# Designing a nanobody against a Brix domain protein

The nanobody covers a surface of strands, helices and loops on a Brix domain-containing protein from Nosematidae, where hydrophobic side chains lie beside polar and charged ones. All structures and binding effects described here are computed rather than measured.

Target sequence: MTVLILSSRGSSSQTRYLIKDICKFIKCEEESKYDIKQNIRALVDLVDLHKCESIIYFETTKRNERVWFGLRHGISIKFNVLNLYTMKNLKFAVNCFKDCGHVLMFSGDFDKIDFLVSIKKVFTEVFKSNEIKDRALCFYWLDDKIWIRNYVIDGNDMKEIGPRLVLEVDKILENCFSGSVLYSKKVEDARNKYQESINHKL

Starting nanobody: EVQLLESGGGEVQPGGSLRLSCAASGFTVSTNDMHWYRQAPGKQREWVSTIYDDGSTLYAESVKGRFTISRDNAKNTLYLQMSSLRAEDTAVYYCARFENDRKPRAVWGQGTLVTVKP

Predicted complex (target, then binder):
Amino acid sequence: MTVLILSSRGSSSQTRYLIKDICKFIKCEEESKYDIKQNIRALVDLVDLHKCESIIYFETTKRNERVWFGLRHGISIKFNVLNLYTMKNLKFAVNCFKDCGHVLMFSGDFDKIDFLVSIKKVFTEVFKSNEIKDRALCFYWLDDKIWIRNYVIDGNDMKEIGPRLVLEVDKILENCFSGSVLYSKKVEDARNKYQESINHKL
Amino acid sequence: EVQLLESGGGEVQPGGSLRLSCAASGFTVSTNDMHWYRQAPGKQREWVSTIYDDGSTLYAESVKGRFTISRDNAKNTLYLQMSSLRAEDTAVYYCARFENDRKPRAVWGQGTLVTVKP
């Protein structure tokens, strides 16, 4: 299984380093700079051209860092990137990821909350490894955010290594960059705010 | 309390077979990913096989085609069927469950020794 990974023009150096880190622990085709201005659906054609089954696309704008995860024949998810740390930032040995496999570990909410169940399926397909060794790739749901952490399994201990990523779910689409909106944080936030209205008397 | 107890190790000739068991308590095997690891003398603990909560399986290249991971949900027990054993399979075998509540934790059994005679 091969994942297409790329970023928009103007991506940060941190994003480029993160892409390199990700390609060390999954099998991916890396596309260099790509400018798809106004038509994100063109990425589907690029996935087909590279004969990949899924895609990670980092979209950088002046105000926002965003990332899409998509399955060619499944859903796609848009995230806001809230924080990231690369292996370069964390100063671990570069070779600790070379030819490594990892176990995927999800906190319990990924089995209980409908949109997280969907996200777990996508992350499982994108990040699955043909071989597990002494590494763990961990996904947590905390403070309405997804925290992605990497660890070395060292006997009874789990020692954190990089990279790190913190994501906020923006929306989930029925298909790869298209189709009906299955989940929207904006809609959920509006619903919650409406339910919190308060009458105040002098 | 989560606990794991391995059994079924022993001494075997090259080409022989053994079945390892891992009795689990404090959690349900069928709703968790479960793993086998092994540790040869003087070496680091290495992954052998995984069975995911959906029942799909994965194997280290060195054991693929010779070892079979399985579970019995009624007995809450994990198994490793080993066949065509080789001297390099000599190790203490551990079953493992990884928990990922707010931080990752590893739960290991005490291990069971498998010795393949030279």

Every mutation is in the nanobody, either in its binding loops (CDR1, CDR2 and CDR3) or close to them. Each trial is compared with the parent sequence, the best design up to that point.

## Trial 1

Is complex formation favoured or disfavoured by L58S?

Prediction: Neither; formation is about the same.

L58 in CDR2 rests against target loop residues N130 and I132. The smaller serine makes no lasting contact, which suggests that leucine's packing contributes little. The parent sequence keeps L58.

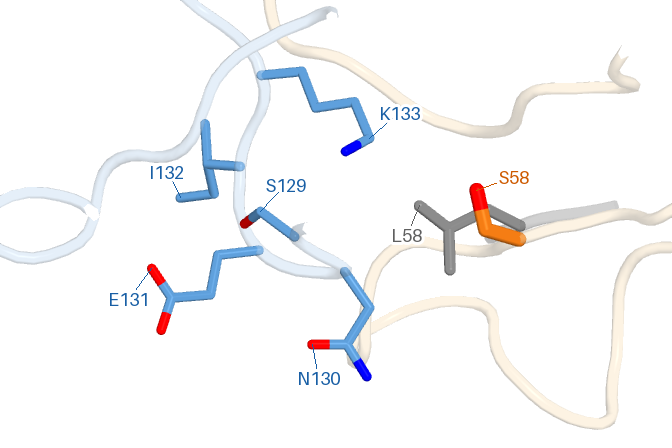
L58S beside target N130 and I132, with the old side chain gray, the new one orange and target residues blue. Dashes in these pictures mark polar contacts in a single prediction; some don't hold up in repeat predictions, and the text doesn't count them.

## Trial 2

Does N100T raise, lower or preserve binding?

Prediction: It raises it.

N100 in CDR3 hydrogen-bonds to target Y140 and the backbone of target M105 and F139. Threonine gives up the backbone bonds and a contact with target C138, but keeps the Y140 bond and the packing against target M105, F106 and Y140. Its methyl group may suit this largely hydrophobic patch better than an amide does. N100T is carried forward.

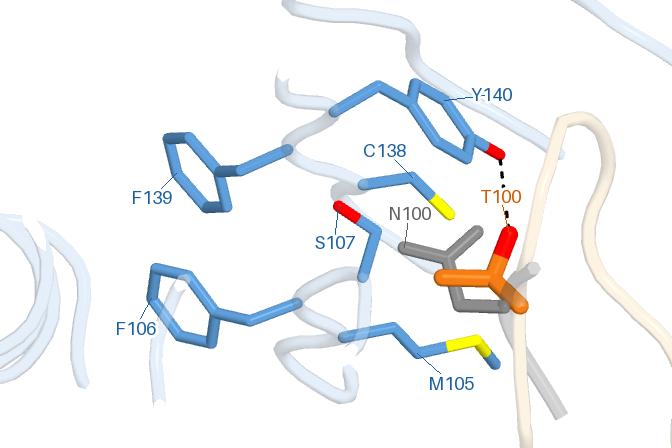
N100T with target M105, F106, C138, F139 and Y140.

## Trial 3

Does P104F reduce binding or increase it?

Prediction: It reduces it greatly.

P104 in CDR3 sits against target M105, C138, Y151 and M158. Phenylalanine keeps these partners and adds target A136, while other contacts shift: binder F98 loses target M158, and binder Y37, W47 and A106 gain contacts. These changes do not readily explain the loss, although proline's rigid ring may help shape the loop. P104 stays.

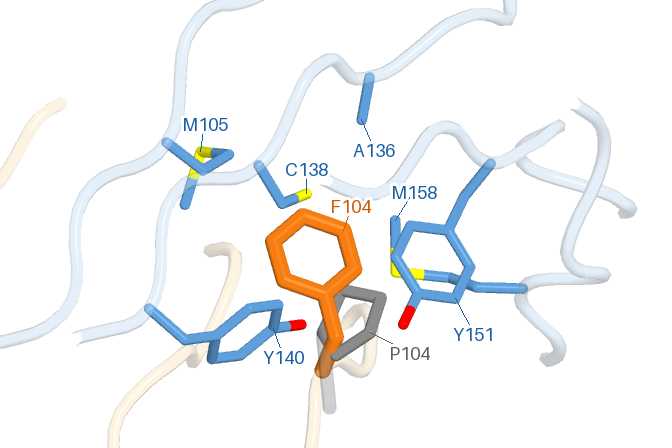
P104F with target M105, A136, C138, Y151 and M158.

## Trial 4

What is the expected effect of F98Y with P104V?

Prediction: They are expected to diminish binding sharply.

In the parent sequence, F98 in CDR3 lies against target V103, M105, I153 and M158, sharing both methionines with binder P104. The variant cannot be placed reliably on the target, so its contacts are unknown. Neither mutation can be blamed individually, and both are dropped.

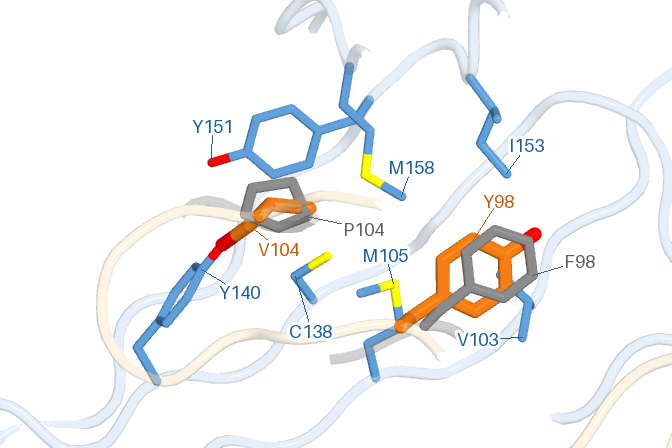
F98Y and P104V with target V103, M105, Y151, I153 and M158.

## Trial 5

Should H35A be considered a gain-of-binding variant?

Prediction: No, it loses a great deal of binding.

H35 in CDR1 only grazes target V103 and I132, yet the alanine variant has no dependable binding pose. Such light contact does not explain the result; histidine may instead support the neighbouring binder loops. H35 stays.

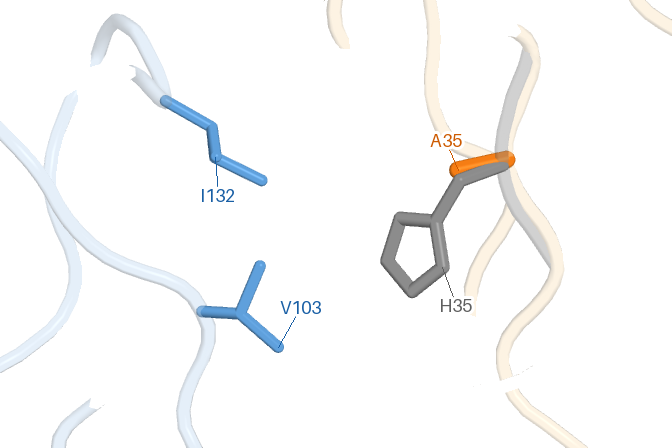
H35A, laid onto the parent's pose, with target V103 and I132.

## Trial 6

Will T50F let the binder engage the target more strongly?

Prediction: No, far less strongly.

T50 in CDR2 touches target I132. With phenylalanine there, no convincing complex emerges, perhaps because the ring is too large for the space threonine occupies. T50 is retained.

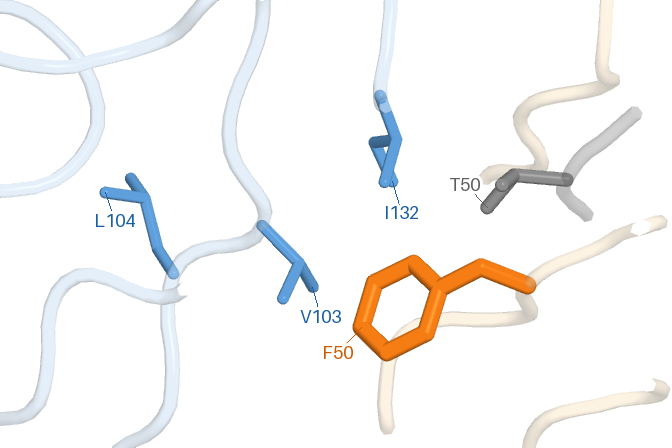
T50F with target V103, L104 and I132.

## Trial 7

Is complex formation favoured or disfavoured by D33F?

Prediction: Favoured.

D33 in CDR1 has no stable partner on the target. Phenylalanine reaches target L104 and F106 on a strand and K120 and T124 on a helix, so the gain plausibly comes from covering nonpolar surface that a short, charged side chain leaves unused.

Elsewhere, binder S56 gains a hydrogen bond to target K128, binder W108 loses its bond to the target G155 backbone, and binder D54 comes near the similarly charged target E125. D33F joins N100T in the parent sequence.

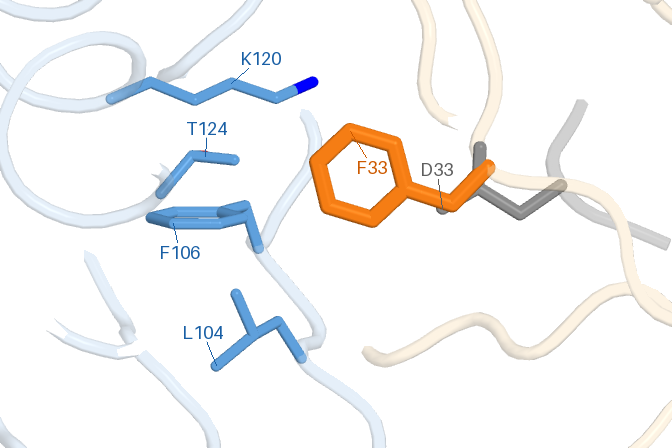
D33F with target L104, F106, K120 and T124.

## Trial 8

Do P104V and R105Y together raise, lower or preserve binding?

Prediction: They lower it.

Valine loses proline's contacts with the target strands. Binder R105 only brushes target M158, whereas tyrosine meets target I153, N156 and M158 and hydrogen-bonds to the G155 backbone. Binder T100 and D101 also gain contacts, but T100 loses its bond to target Y140, and binder F98 loses target M158. The new CDR3 contacts apparently fail to make up for the old ones. Neither mutation is kept.

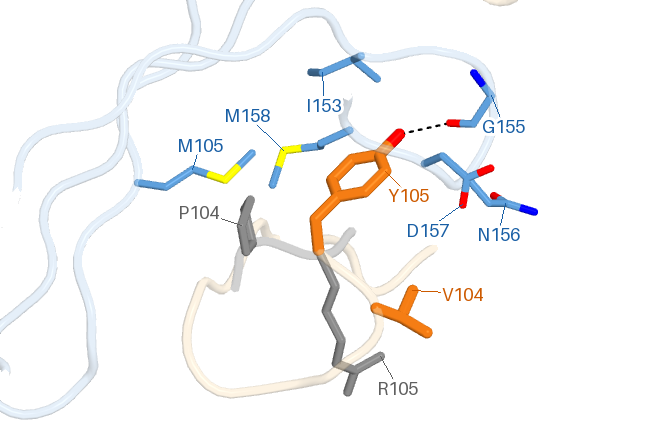
P104V and R105Y, with the old binder laid onto the new pose, near target M105, I153, G155, N156 and M158.

## Trial 9

Does Y52L with P104V reduce binding or increase it?

Prediction: The pair reduces it severely.

Y52 in CDR2 lies against target T124 and K128, while binder P104 covers the strand patch around target Y151. Changing both leaves no trustworthy model of the complex, and their effects cannot be separated. The parent sequence is unchanged.

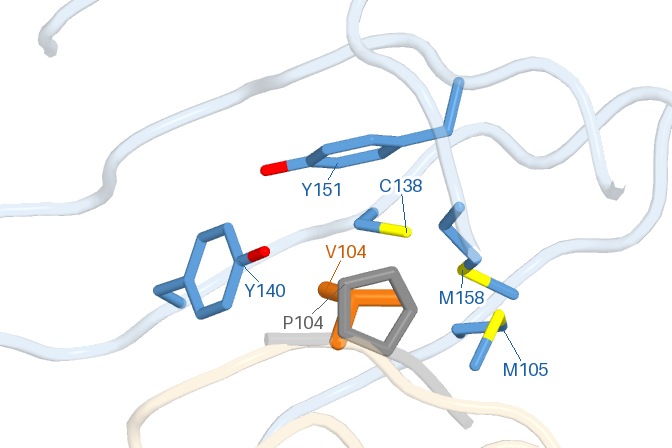
P104V with target M105, C138, Y140, Y151 and M158.

## Trial 10

What is the expected effect of D101V?

Prediction: It is expected to have essentially no effect.

D101 in CDR3 skims target S107 and Y140, and valine skims only Y140. The position seems too peripheral for this exchange of a charge for a hydrophobic group to matter. D101 stays.

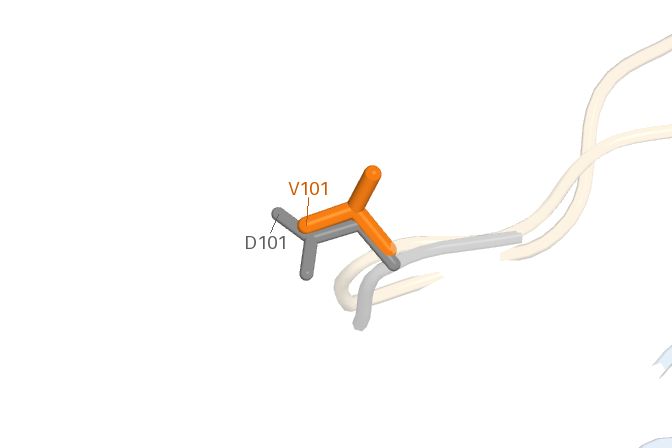
D101V, with no target residue close enough to be drawn.

## Trial 11

Should F33Y with Y52D be considered a gain-of-binding variant?

Prediction: No, it loses binding heavily.

Binder F33 and Y52 both meet the target helix at T124, and the variant has no reliable pose. The added hydroxyl may fit poorly near target L104 and F106, or aspartate may sacrifice ring packing while adding negative charge near target E125. Neither mutation is adopted.

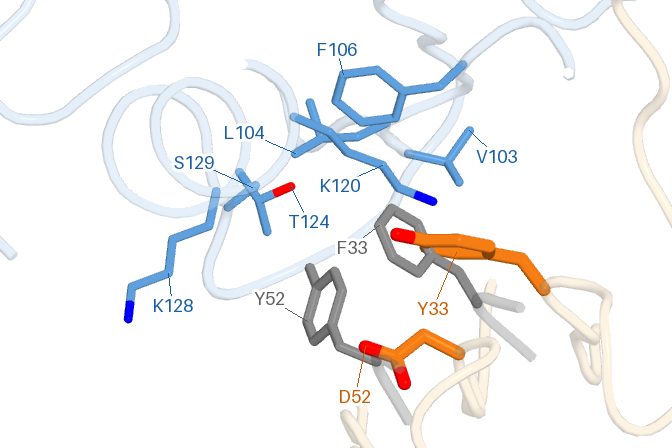
F33Y and Y52D with target L104, F106, K120, T124 and K128.

## Trial 12

Will L58N with P104V let the binder engage the target more strongly?

Prediction: No, less strongly.

Asparagine trades leucine's packing against target N130 for hydrogen bonds to the backbone of target S129 and N130. Valine keeps target Y151 and M158 and adds Y140, but loses M105 and C138. Binder D101, A106 and W108 also gain bonds to the target backbone. The extra hydrogen bonds may not compensate for losing proline's fit, though neither mutation is tested alone. Both are discarded.

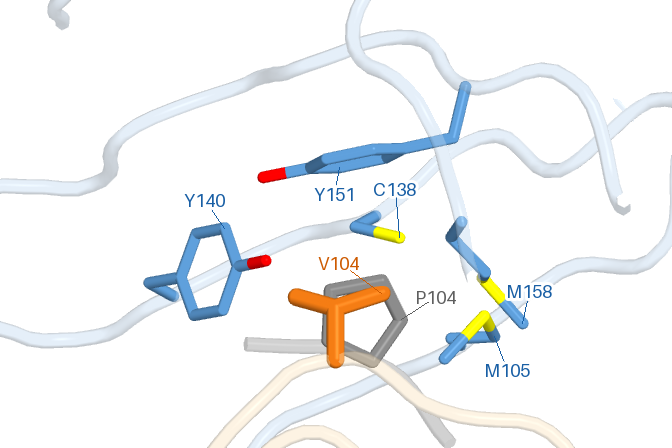
P104V with target M105, C138, Y140, Y151 and M158.

## Trial 13

Is complex formation favoured or disfavoured by L58Y with F98Y?

Prediction: Favoured.

Binder Y58 keeps leucine's contact with target N130 and extends to K128, whose long carbon chain can support an aromatic ring. Binder Y98 meets target V103, M105 and M158, just as phenylalanine does. The added packing may explain the gain, but either mutation could contribute. The tolerance of Y98 here also casts suspicion on P104V in Trial 4, although the parent sequence differs. Both tyrosines are carried forward.

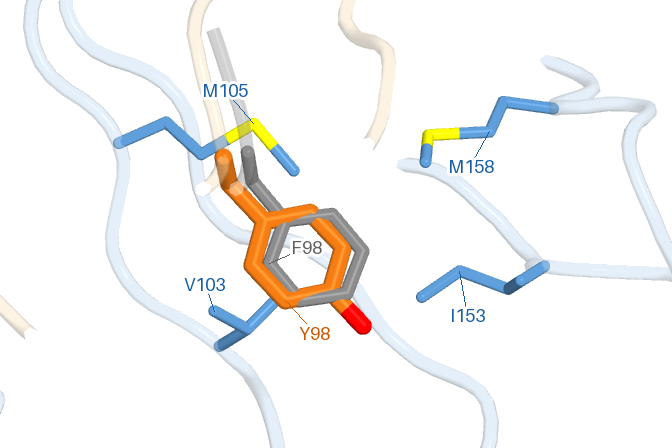
F98Y with target V103, M105, I153 and M158.

## Trial 14

Do T31Q and T100I together raise, lower or preserve binding?

Prediction: They preserve it.

Position 31 in CDR1 makes only glancing contact with target K120, before and after. Isoleucine at binder position 100 loses the hydrogen bond to target Y140 but extends the packing from target M105 and Y140 to F106, S107 and C138. Broader packing may offset the missing bond. The parent sequence keeps both threonines.

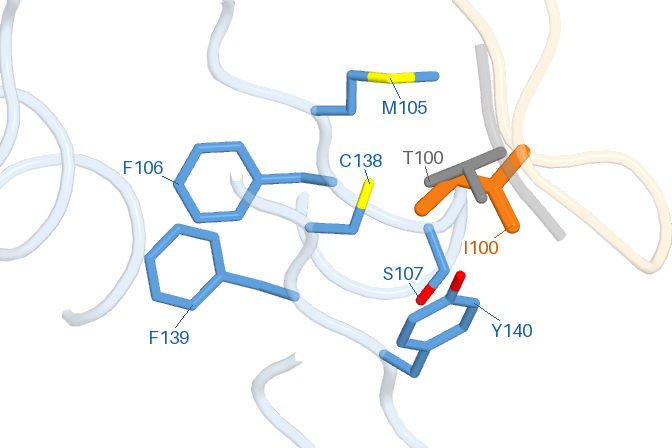
T100I with target M105, F106, S107, C138 and Y140.

## Trial 15

Does Y52V reduce binding or increase it?

Prediction: It reduces it greatly.

Valine is probably too short to replace tyrosine against target T124 and K128, and the variant finds no well-defined pose. This single mutation suggests that losing Y52 could also account for much of the damage in Trials 9 and 11. Y52 stays.

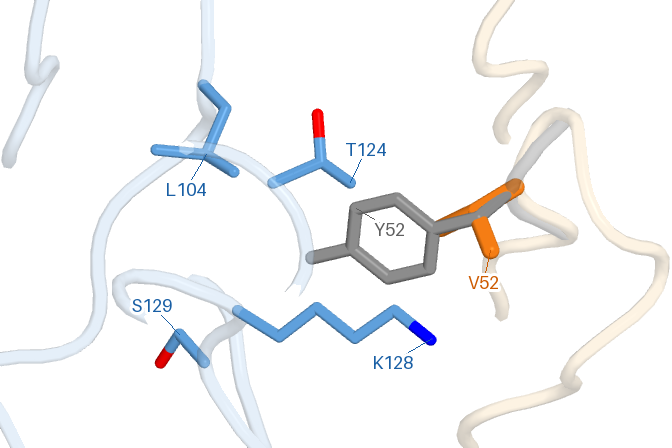
Y52V, laid onto the parent's pose, with target L104, T124, K128 and S129.

## What this target wants from a binder

The best design comes from Trial 13 and carries D33F, L58Y, F98Y and N100T. It is predicted to bind far better than the starting nanobody, and its interface is modelled with confidence.

Final nanobody: EVQLLESGGGEVQPGGSLRLSCAASGFTVSTNFMHWYRQAPGKQREWVSTIYDDGSTYYAESVKGRFTISRDNAKNTLYLQMSSLRAEDTAVYYCARYETDRKPRAVWGQGTLVTVKP

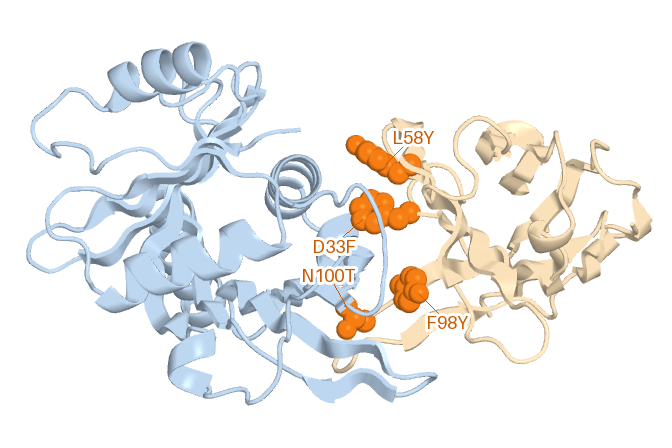
The final complex, with the target pale blue, the binder pale orange and side chains that differ from the start as orange spheres.

Along the target's helix and loop, the predictions favour aromatic side chains. Binder F33 spans target L104, F106, K120 and T124, binder Y52 covers target T124 and K128, and framework W47 rests on target E131 and I132. Target K128 also accepts packing from binder Y58, a hydrogen bond from binder S56 and a salt bridge from binder D54.

On the strands around target M105, the predictions favour an aromatic ring at binder position 98, proline at 104, and threonine at 100, where isoleucine also appears acceptable. The benefit of tyrosines at 58 and 98 is seen only as a pair, while positions 31 and 101 seem tolerant of the changes tried.

The predictions disfavour replacing binder Y52 or P104, trimming H35 to alanine, and enlarging T50 to phenylalanine. They favour keeping this core and covering nearby nonpolar surface over gaining hydrogen bonds at its expense.